Reshaping an antibody interface with bacterial aminoacyl carrier protein 1

The antibody Fv studied here covers a patch of aminoacyl carrier protein 1 made up of one face of the first helix, the loop that follows it, and a short helical stretch from later in the chain. The surface mixes aliphatic side chains and exposed backbone with several charged groups. All structures and binding outcomes described here come from computer prediction, not from measurement.

Target sequence: MTPETRITAVVVRQLKERSITRAIGPGDDLREAGLSSMDMLNLVLAIEAEFDLTIPESGITPANFRCIAAISDLVGALLERT

Starting Fv: VH: QVQLQESGPGLVKPSETLSLTCTVSGGSISGKFYLWGWIRQPPGKGLEWIGSIYATGNYDYNPSLKSRVTISVDTSKNQFSLKMNSMTAADTAVYYCARIEKLVSPSSGEPQSLSVDYWGQGTLVTVSS VL: QSALTQPPSVSGAPGQRVAISCTGSSAYIGPDSYVHWYQQLPRTAPKLLIYGNSNRPSGVPDRFSGSQSGTSASLVITGLQPEDEADYFCQSTNSSTDDVVFGTGTKVTVL

Here is the predicted structure of the unmutated complex.
């Protein structure tokens, strides 16, 4: 599975846990879709677990976690540095 | 902001090949979540999807047109293109290039839907002798 | 192939409500499918108006709303404005083939 498919699956699982049913595109703002501040923190942890990564504190920003595409860019950059 | 711009000849003779290029600016064509498509509209009529291509080169064409259609991507130029063989008067239309995004459903997780989130301004192609 | 059918035209006075239907087979409109809507102002390219049945992109006024039920989808315009005079197209994806299909189009006239 591609990193993009894995990231999408993690995000979709979080949305489903909150009973959010709207269609989600790669650029859709996840907080506007209904994820709370606590959900966003759980999303960071879920992404770290999925990729066996530790995301630097400097990378944990609202911009990097705004949407699926932004998370994919962050994860891609982290995977390339190793 | 992503912008799409069509370029190519506005006049094509019957039986000849149409060749159009779409230049993408304000974003990369190599984006992993997007497809790049062509859609046409005969004057005064509705919209017809011609086909789409992923940056990886995978494509899907309208079954009614697929024997005449080739779509390709040039990531080094941030462009994608349409070639359509054997043009006839029925192919006279405004041709739009498009960015297409895949949507996922959290409730089902399986069915995906395609929506067009950016359109080019369109270019009229007339097929006439 | 008219896989998605819309009325050819609808009209309303300024401030009124108009609704545009989009109907198709279960291959195009159903519980596991999404309908998108595009506005095409005269002599311009279409613009995404509603996606995923009911979501509005940034910049689209909330007087535009969409819904889907059964094999039908609907676009509703409330508080009709003169600038809403345009062609409106629904669009879906064939669930089996990923083919993109547009509706037949509806001209909205503001009286």
């Amino acid at each position: 599975m591609t990193p993009e498919t894995r990231i999408t699956a993690v995000v979709v699982r979080q949305l489903k846990e909150r009973s959010i049913t709207r269609a989600i595109g790669p650029g859709d703002d996840l907080r506007e879709a209904g994820l709370s501040s606590m959900d966003m923190l759980n999303l960071v942890l879920a992404i770290e677990a999925e990729f066996d990564l530790t995301i630097p504190e400097s990378g944990i920003t609202p911009a990097n976690f705004r949407c699926i595409a932004a998370i994919s860019d962050l994860v891609g950059a982290l995977l390339e540095r190793t | 902001q992503v912008q799409l711009q069509e370029s190519g000849p506005g006049l094509v003779k019957p039986s000849e090949t149409l060749s159009l290029t779409c230049t993408v600016s304000g974003g990369s064509i190599s984006g992993k979540f997007y497809l790049w498509g062509w859609i046409r509209q005969p004057p005064g009529k509705g919209l017809e999807w011609i086909g789409s291509i992923y940056a990886t080169g995978n494509y899907d064409y309208n079954p009614s047109l697929k024997s005449r259609v080739t779509i390709s991507v040039d990531t080094s130029k941030n462009q994608f293109s349409l070639k359509m063989n054997s043009m006839t008067a029925a192919d006279t239309a405004v041709y739009y290039c498009a960015r297409i995004e895949k949507l996922v459903s959290p409730s089902s997780g399986e069915p995906q839907s395609l929506s067009v989130d950016y359109w080019g301004q369109g270019t009229l192609v007339t097929v006439s002798s | 192939q008219s896989a998605l059918t819309q009325p050819p035209s609808v009209s309303g006075a300024p401030g009124q409500r108009v609704a545009i239907s989009c109907t198709g087979s279960s291959a195009y409109i159903g519980p596991d499918s999404y309908v998108h809507w595009y506005q095409q102002l005269p002599r311009t390219a279409p613009k995404l108006l509603i996606y995923g049945n009911s979501n509005r992109p940034s910049g689209v006024p909330d007087r535009f709303s969409g819904s889907q039920s059964g094999t039908s989808a609907s676009l509703v315009i409330t508080g009709l404005q003169p600038e809403d005079e345009a062609d409106y197209f629904c669009q879906s994806t064939n669930s089996s083939t990923d083919d993109v299909v547009f509706g037949t189009g509806t001209k909205v006239t503001v009286l």

Binder residues are marked HC for heavy chain or LC for light chain, and unmarked residues belong to the target. Numbering runs sequentially along each chain. Each trial mutates the best design so far, called the reference, and is compared with it.

At the start, HC Lys32 lies against Glu4, and HC Phe33 spans Glu4, Pro26, Ile68, Ala69 and Ser72. CDR-H3 follows the target loop, where HC Val104 forms a backbone-to-backbone hydrogen bond with Ile24. The light chain meets Arg22, Ala23 and Asp28.

Trial 1 combines HC S105F with LC Y51W and G52S, and is predicted to impair binding severely. In the reference, the framework residue LC Tyr51 hydrogen-bonds to Arg22 and Asp28, while HC Ser105 grazes Val12 and LC Gly52 grazes Ala23. The variant has no reliable pose. All three side chains grow, so crowding is plausible, but no one mutation can be blamed.

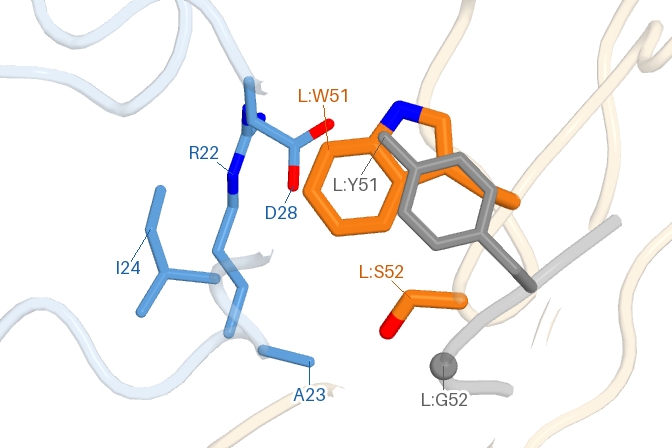
LC Y51W and G52S near Arg22, Ala23 and Asp28, with old side chains in gray, new ones in orange and target residues in blue. The close-ups each come from a single predicted structure, whose polar contacts are dashed; only those that persist from model to model count as bonds in the text.

Trial 2 makes the single CDR-H3 mutation HC P106V, which is predicted to improve binding. Proline rests against Leu15, Ile20, Thr21 and Arg22. Valine gives up Arg22 but adds Lys16 and Ile24. Its branched, nonpolar side chain probably fits better where helix and loop meet, and removing the proline ring also frees the backbone. This variant becomes the reference.

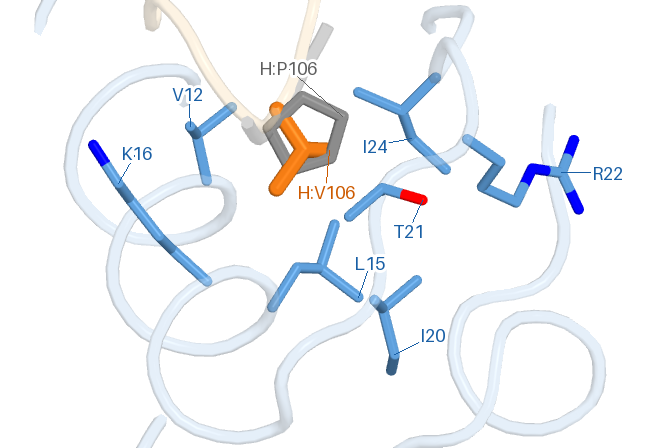
HC P106V among Leu15, Lys16, Ile20, Thr21, Arg22 and Ile24.

In trial 3, HC K32R and S105M with LC Y34L are predicted to be deleterious. HC Arg32 still touches Glu4 but lacks the salt bridge that lysine makes in the reference. HC Met105 packs against Ala23, while LC Leu34 largely loses the contact tyrosine had there. HC Val106 gains a backbone hydrogen bond to Arg22 and LC Asn55 now leans on that residue, but these gains apparently do not compensate.

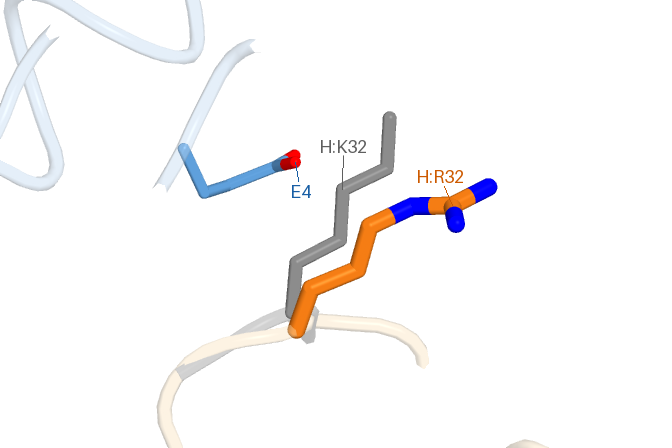
HC K32R beside Glu4.

Trial 4 introduces HC V104I and S105N with LC G52S, and predicted binding diminishes sharply. HC Ile104 keeps the backbone bond to Ile24 but loses valine's packing against Thr8. HC Asn105 makes no lasting contact, and LC Ser52 only brushes Ala23, as glycine did. These modest changes do not explain so large a drop.

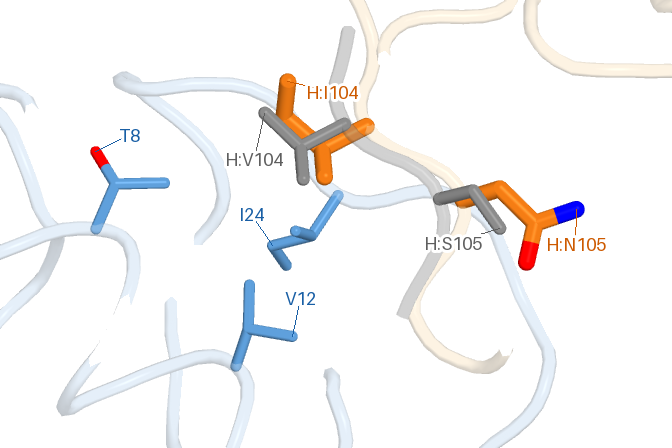
HC V104I and S105N near Thr8, Val12 and Ile24.

Trial 5 brings together HC K32S, L103V and V104I, a set predicted to boost binding. In CDR-H1, HC Ser32 replaces the salt bridge to Glu4 with hydrogen bonds, including one through the backbone. HC Val103 sits more lightly on Ala23 than leucine did. HC Ile104 now packs against both Thr8 and Ile24 and retains the backbone bond. The credit cannot be divided, but isoleucine is evidently tolerated, which shifts suspicion for trial 4 toward the other mutations. All three changes enter the reference.

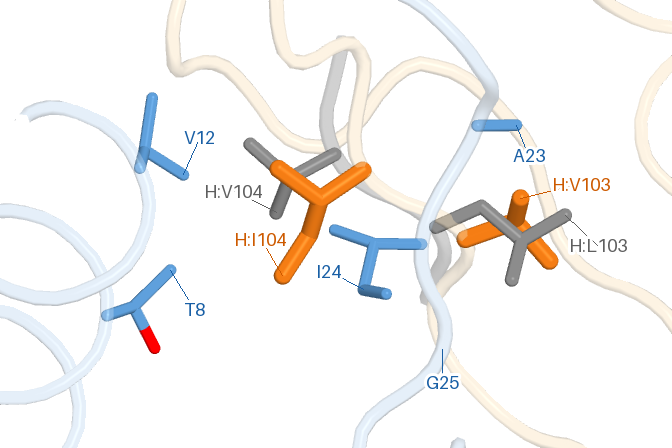
HC V104I and L103V beside Thr8, Ala23, Ile24 and Gly25.

For trial 6, the mutations are HC V106R and S107D with LC G52V, and the predicted effect is strongly deleterious. No dependable pose emerges. In the reference, HC Val106 occupies a largely nonpolar site and HC Ser107 makes a backbone hydrogen bond to Lys16. A long cationic side chain beside Leu15 and Lys16 may fit poorly, and LC Val52 may crowd Ala23.

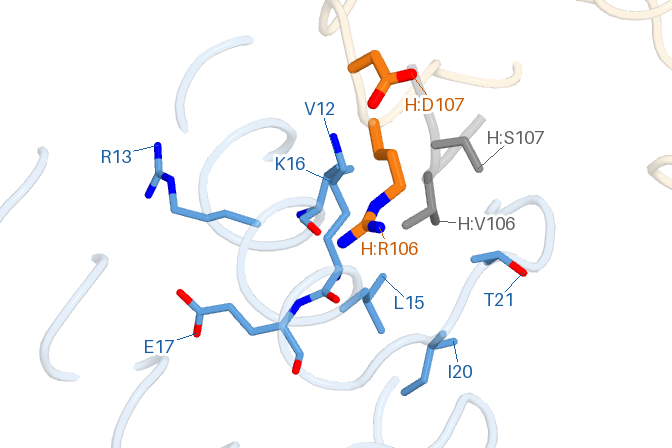
HC V106R and S107D near Leu15, Lys16, Ile20 and Thr21, with the variant laid onto the earlier design's pose.

Trial 7 tests HC Y59P and E101M with LC N55V, and is predicted to be beneficial. HC Met101 packs against Pro26 as glutamate did, but without placing a charge against the nonpolar ring. In CDR-L2, LC Val55 trades asparagine's hydrogen bond to the Ala23 backbone for packing against Arg22. HC position 59, in CDR-H2, has no persistent target contact before or after. Better nonpolar matching is a reasonable, though unisolated, explanation. The three mutations are carried forward.

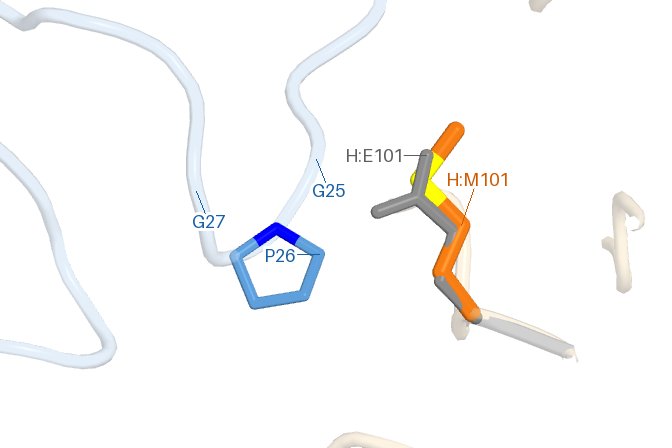
HC E101M beside Gly25, Pro26 and Gly27.

Trial 8, HC K102V alone, is predicted to be neutral, and the reference stands. Both side chains lie at the fringe of Ile24, Gly25 and Pro26, so the charge here seems to matter little.

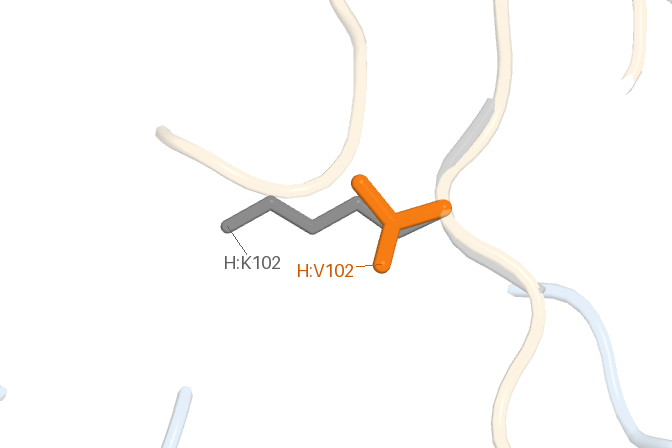
HC K102V, with no target residue close enough to be drawn.

Trial 9 combines HC S32N, I104W and V106T, leaving predicted binding about the same. HC Asn32 keeps only the backbone bond to Glu4. HC Trp104 preserves the isoleucine contacts and extends to Gly25, Pro26 and Ile68. HC Thr106 retains Leu15 and hydrogen-bonds to the Ile20 backbone, but loses valine's other packing. Gains and losses may cancel, and none of the mutations is kept.

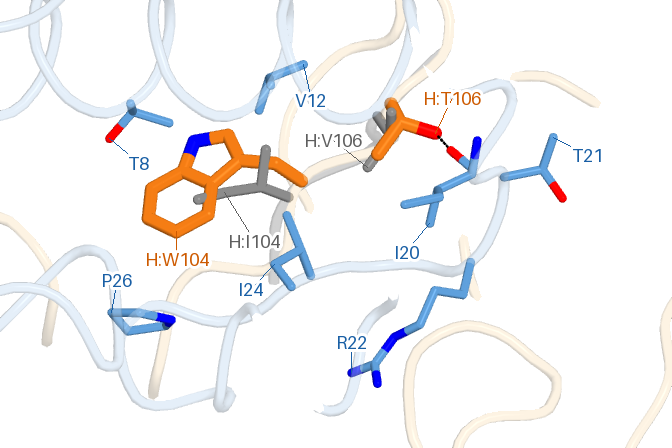
HC I104W and V106T near Thr8, Ile20, Thr21, Ile24 and Pro26.

In trial 10, the CDR-L1 mutation LC Y34D is predicted to have no appreciable effect and is not adopted. Tyrosine packs against Ala23, whereas aspartate scarcely reaches it. This contact appears dispensable, suggesting that its loss was not the main problem in trial 3.

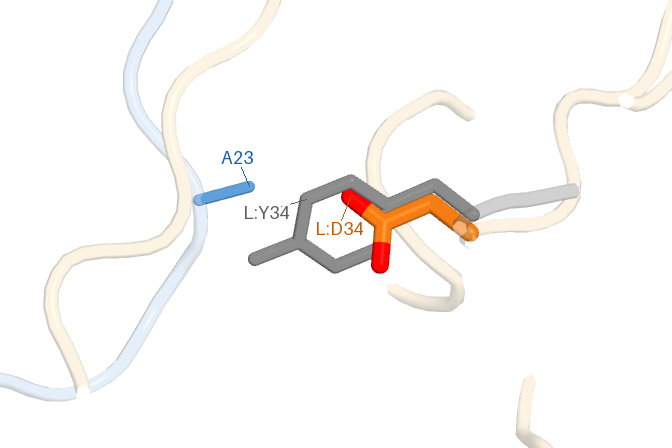
LC Y34D beside Ala23.

Trial 11 makes LC V55P, which is predicted to be neutral, so valine stays. Proline rests against Arg22 just as valine does. Either compact nonpolar residue seems able to cover the hydrocarbon portion of arginine.

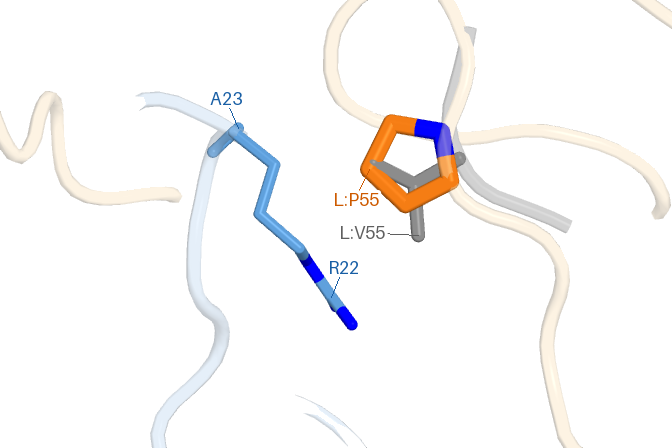
LC V55P near Arg22 and Ala23.

With HC S32L, trial 12 is predicted neither to improve nor to impair binding, and serine is retained. Leucine loses serine's side-chain hydrogen bond to Glu4, keeps the backbone bond, and packs against Thr2 and Glu4. The new packing may offset the lost polar contact.

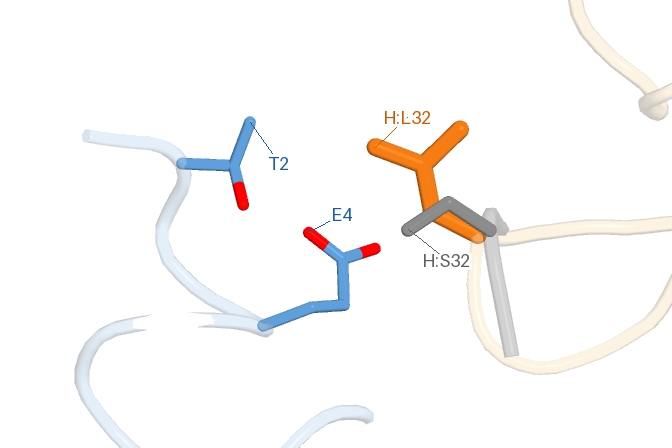
HC S32L beside Thr2 and Glu4.

Trial 13 introduces HC G31R and V106W with LC G52Y, and is predicted to diminish binding greatly. The variant cannot be placed confidently on the target. Large side chains replace the glycines next to Glu4 and Ala23 and the closely packed HC Val106, so any of them could obstruct the fit. Every trial that has altered LC Gly52 shows a large predicted loss, although always alongside other mutations.

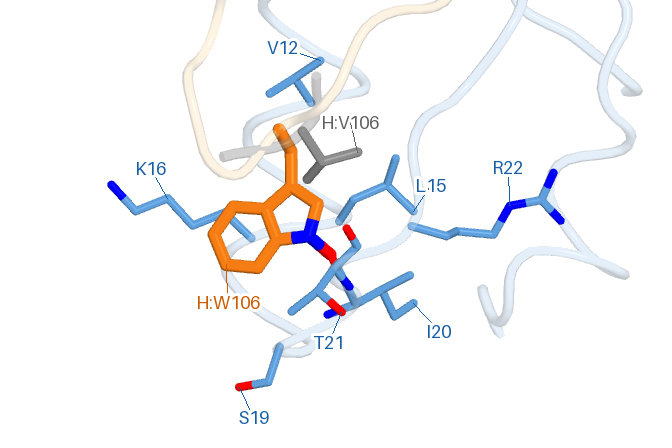
HC V106W among Leu15, Lys16, Ile20, Thr21 and Arg22.

Trial 14 joins HC Y34H to LC Y51R and V55T, a combination predicted to be highly deleterious. LC Arg51 forms a salt bridge with Asp28 but gives up tyrosine's packing there and its hydrogen bond to Arg22, whose positive charge may repel it. HC His34 loses Pro26 and LC Thr55 loses Arg22. The salt bridge and a new contact between HC Val106 and Ile20 seem poor compensation for uncovering the loop.

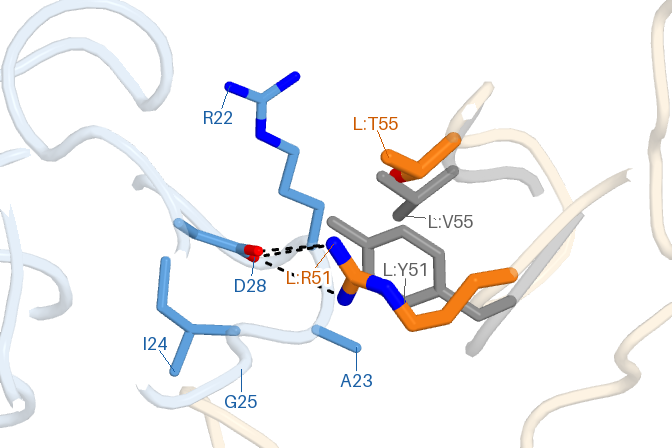
LC Y51R and V55T near Arg22, Ala23 and Asp28.

In trial 15, HC Y34D, S107Q and G109S are predicted to impair binding. HC Asp34 loses tyrosine's contact with Pro26. HC Gln107 keeps the backbone bond to Lys16, and HC Ser109 packs against Val12, which glycine only skims. Elsewhere, HC Ser32 exchanges its backbone bond to Glu4 for packing, HC Val106 leaves Ile24, and LC Tyr51 no longer packs against Asp28. Such scattered losses suggest that the whole Fv shifts.

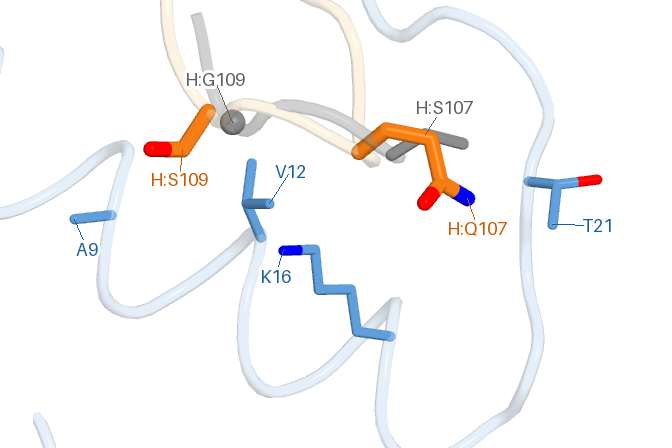
HC S107Q and G109S near Val12, Lys16 and Thr21.

Trial 16 applies HC G31S, S107E and G109L, and predicted binding is diminished. HC Ser31 loses glycine's light touch on Glu4. HC Glu107 keeps the Lys16 backbone bond and adds Thr21, while HC Leu109 and Val106 both pack against Val12. Once again, HC Ser32 loses its backbone bond and HC Val106 loses Ile24. Added bulk along the helix may displace more useful contacts.

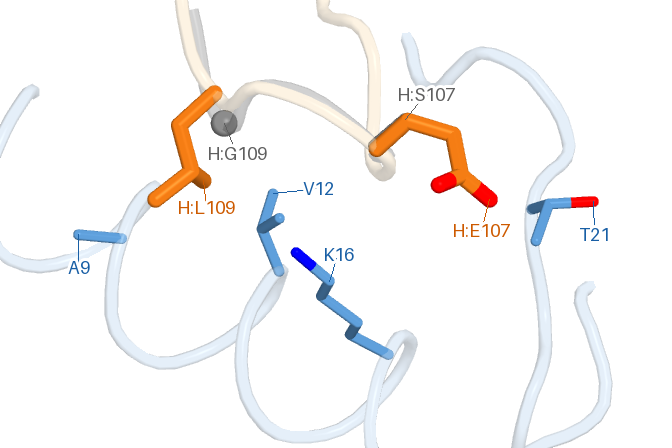
HC S107E and G109L near Val12, Lys16 and Thr21.

Trial 17 tests HC S32R, V106S and S107R, which together are predicted to impair binding markedly. HC Arg32 touches Thr2 and Glu4 but loses serine's hydrogen bonds. HC Ser106 bonds to the backbone of Ile20 and Arg22, yet keeps only Leu15 of valine's packing partners. HC Arg107 preserves the backbone bond but brings a like charge toward Lys16. The new hydrogen bonds, and firmer packing of HC Val103 against Ala23, apparently cannot make up the difference.

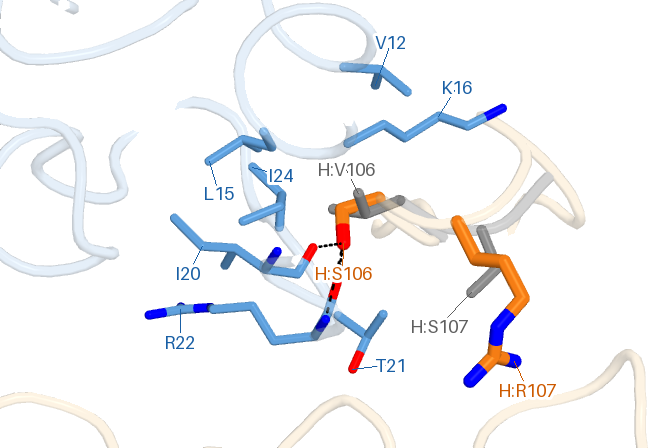
HC V106S and S107R near Leu15, Lys16, Ile20, Arg22 and Ile24.

Trial 18 combines HC F33R and I104F with LC Y51F, and is predicted to be deleterious. HC Arg33 gains salt bridges to Glu4 and Asp73 and a hydrogen bond to the Ala69 backbone, but abandons Ile68 and Ser72. HC Phe104 keeps its backbone bond to Ile24 without packing there, and LC Phe51 lacks the hydroxyl that bonded to Arg22 and Asp28. HC Ser32 also loses its Glu4 bonds, and HC Val106 its Ile24 contact. These combined losses probably outweigh the new ion pairs.

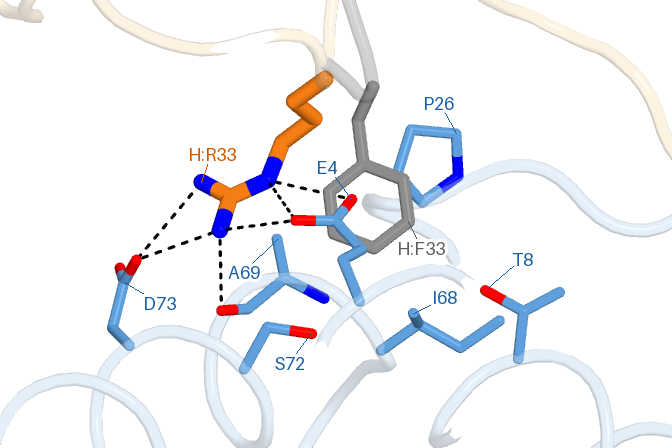
HC F33R near Glu4, Pro26, Ile68, Ala69, Ser72 and Asp73.

The best design overall is the reference set in trial 7, carrying HC K32S, Y59P, E101M, L103V, V104I and P106V with LC N55V. Its interface is modelled with confidence, and it is predicted to bind far better than the starting Fv.

Final Fv: VH: QVQLQESGPGLVKPSETLSLTCTVSGGSISGSFYLWGWIRQPPGKGLEWIGSIYATGNPDYNPSLKSRVTISVDTSKNQFSLKMNSMTAADTAVYYCARIMKVISVSSGEPQSLSVDYWGQGTLVTVSS VL: QSALTQPPSVSGAPGQRVAISCTGSSAYIGPDSYVHWYQQLPRTAPKLLIYGNSVRPSGVPDRFSGSQSGTSASLVITGLQPEDEADYFCQSTNSSTDDVVFGTGTKVTVL

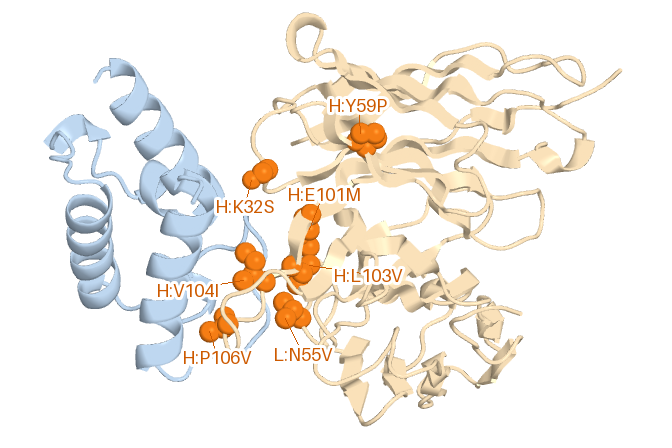
The final complex, with the target in pale blue, the binder in pale orange and side chains that differ from the start as orange spheres.

For this target, the predictions favor close nonpolar packing supported by backbone hydrogen bonds. The clearest preference, from a single mutation, is for valine over proline at HC 106, against Leu15, Lys16, Thr21 and Ile24. HC 104 suits a hydrophobic residue that covers Thr8 and Ile24 while pairing with the Ile24 backbone. HC Phe33, Tyr34 and Met101 cover Pro26, with the phenylalanine also reaching the later helix. Around Arg22 and Asp28, the favored arrangement is tyrosine at LC 51 and valine or proline at LC 55. Serine or leucine serves at HC 32, both keeping the backbone bond to Glu4, while HC 102 and LC 34 tolerate the changes tested singly.

The cautions come from combined mutations and are less certain. The predictions favor keeping glycine at LC 52 and small residues at HC 105, 107 and 109, avoiding very large or charged side chains at HC 106, and not giving up aromatic packing to gain a salt bridge.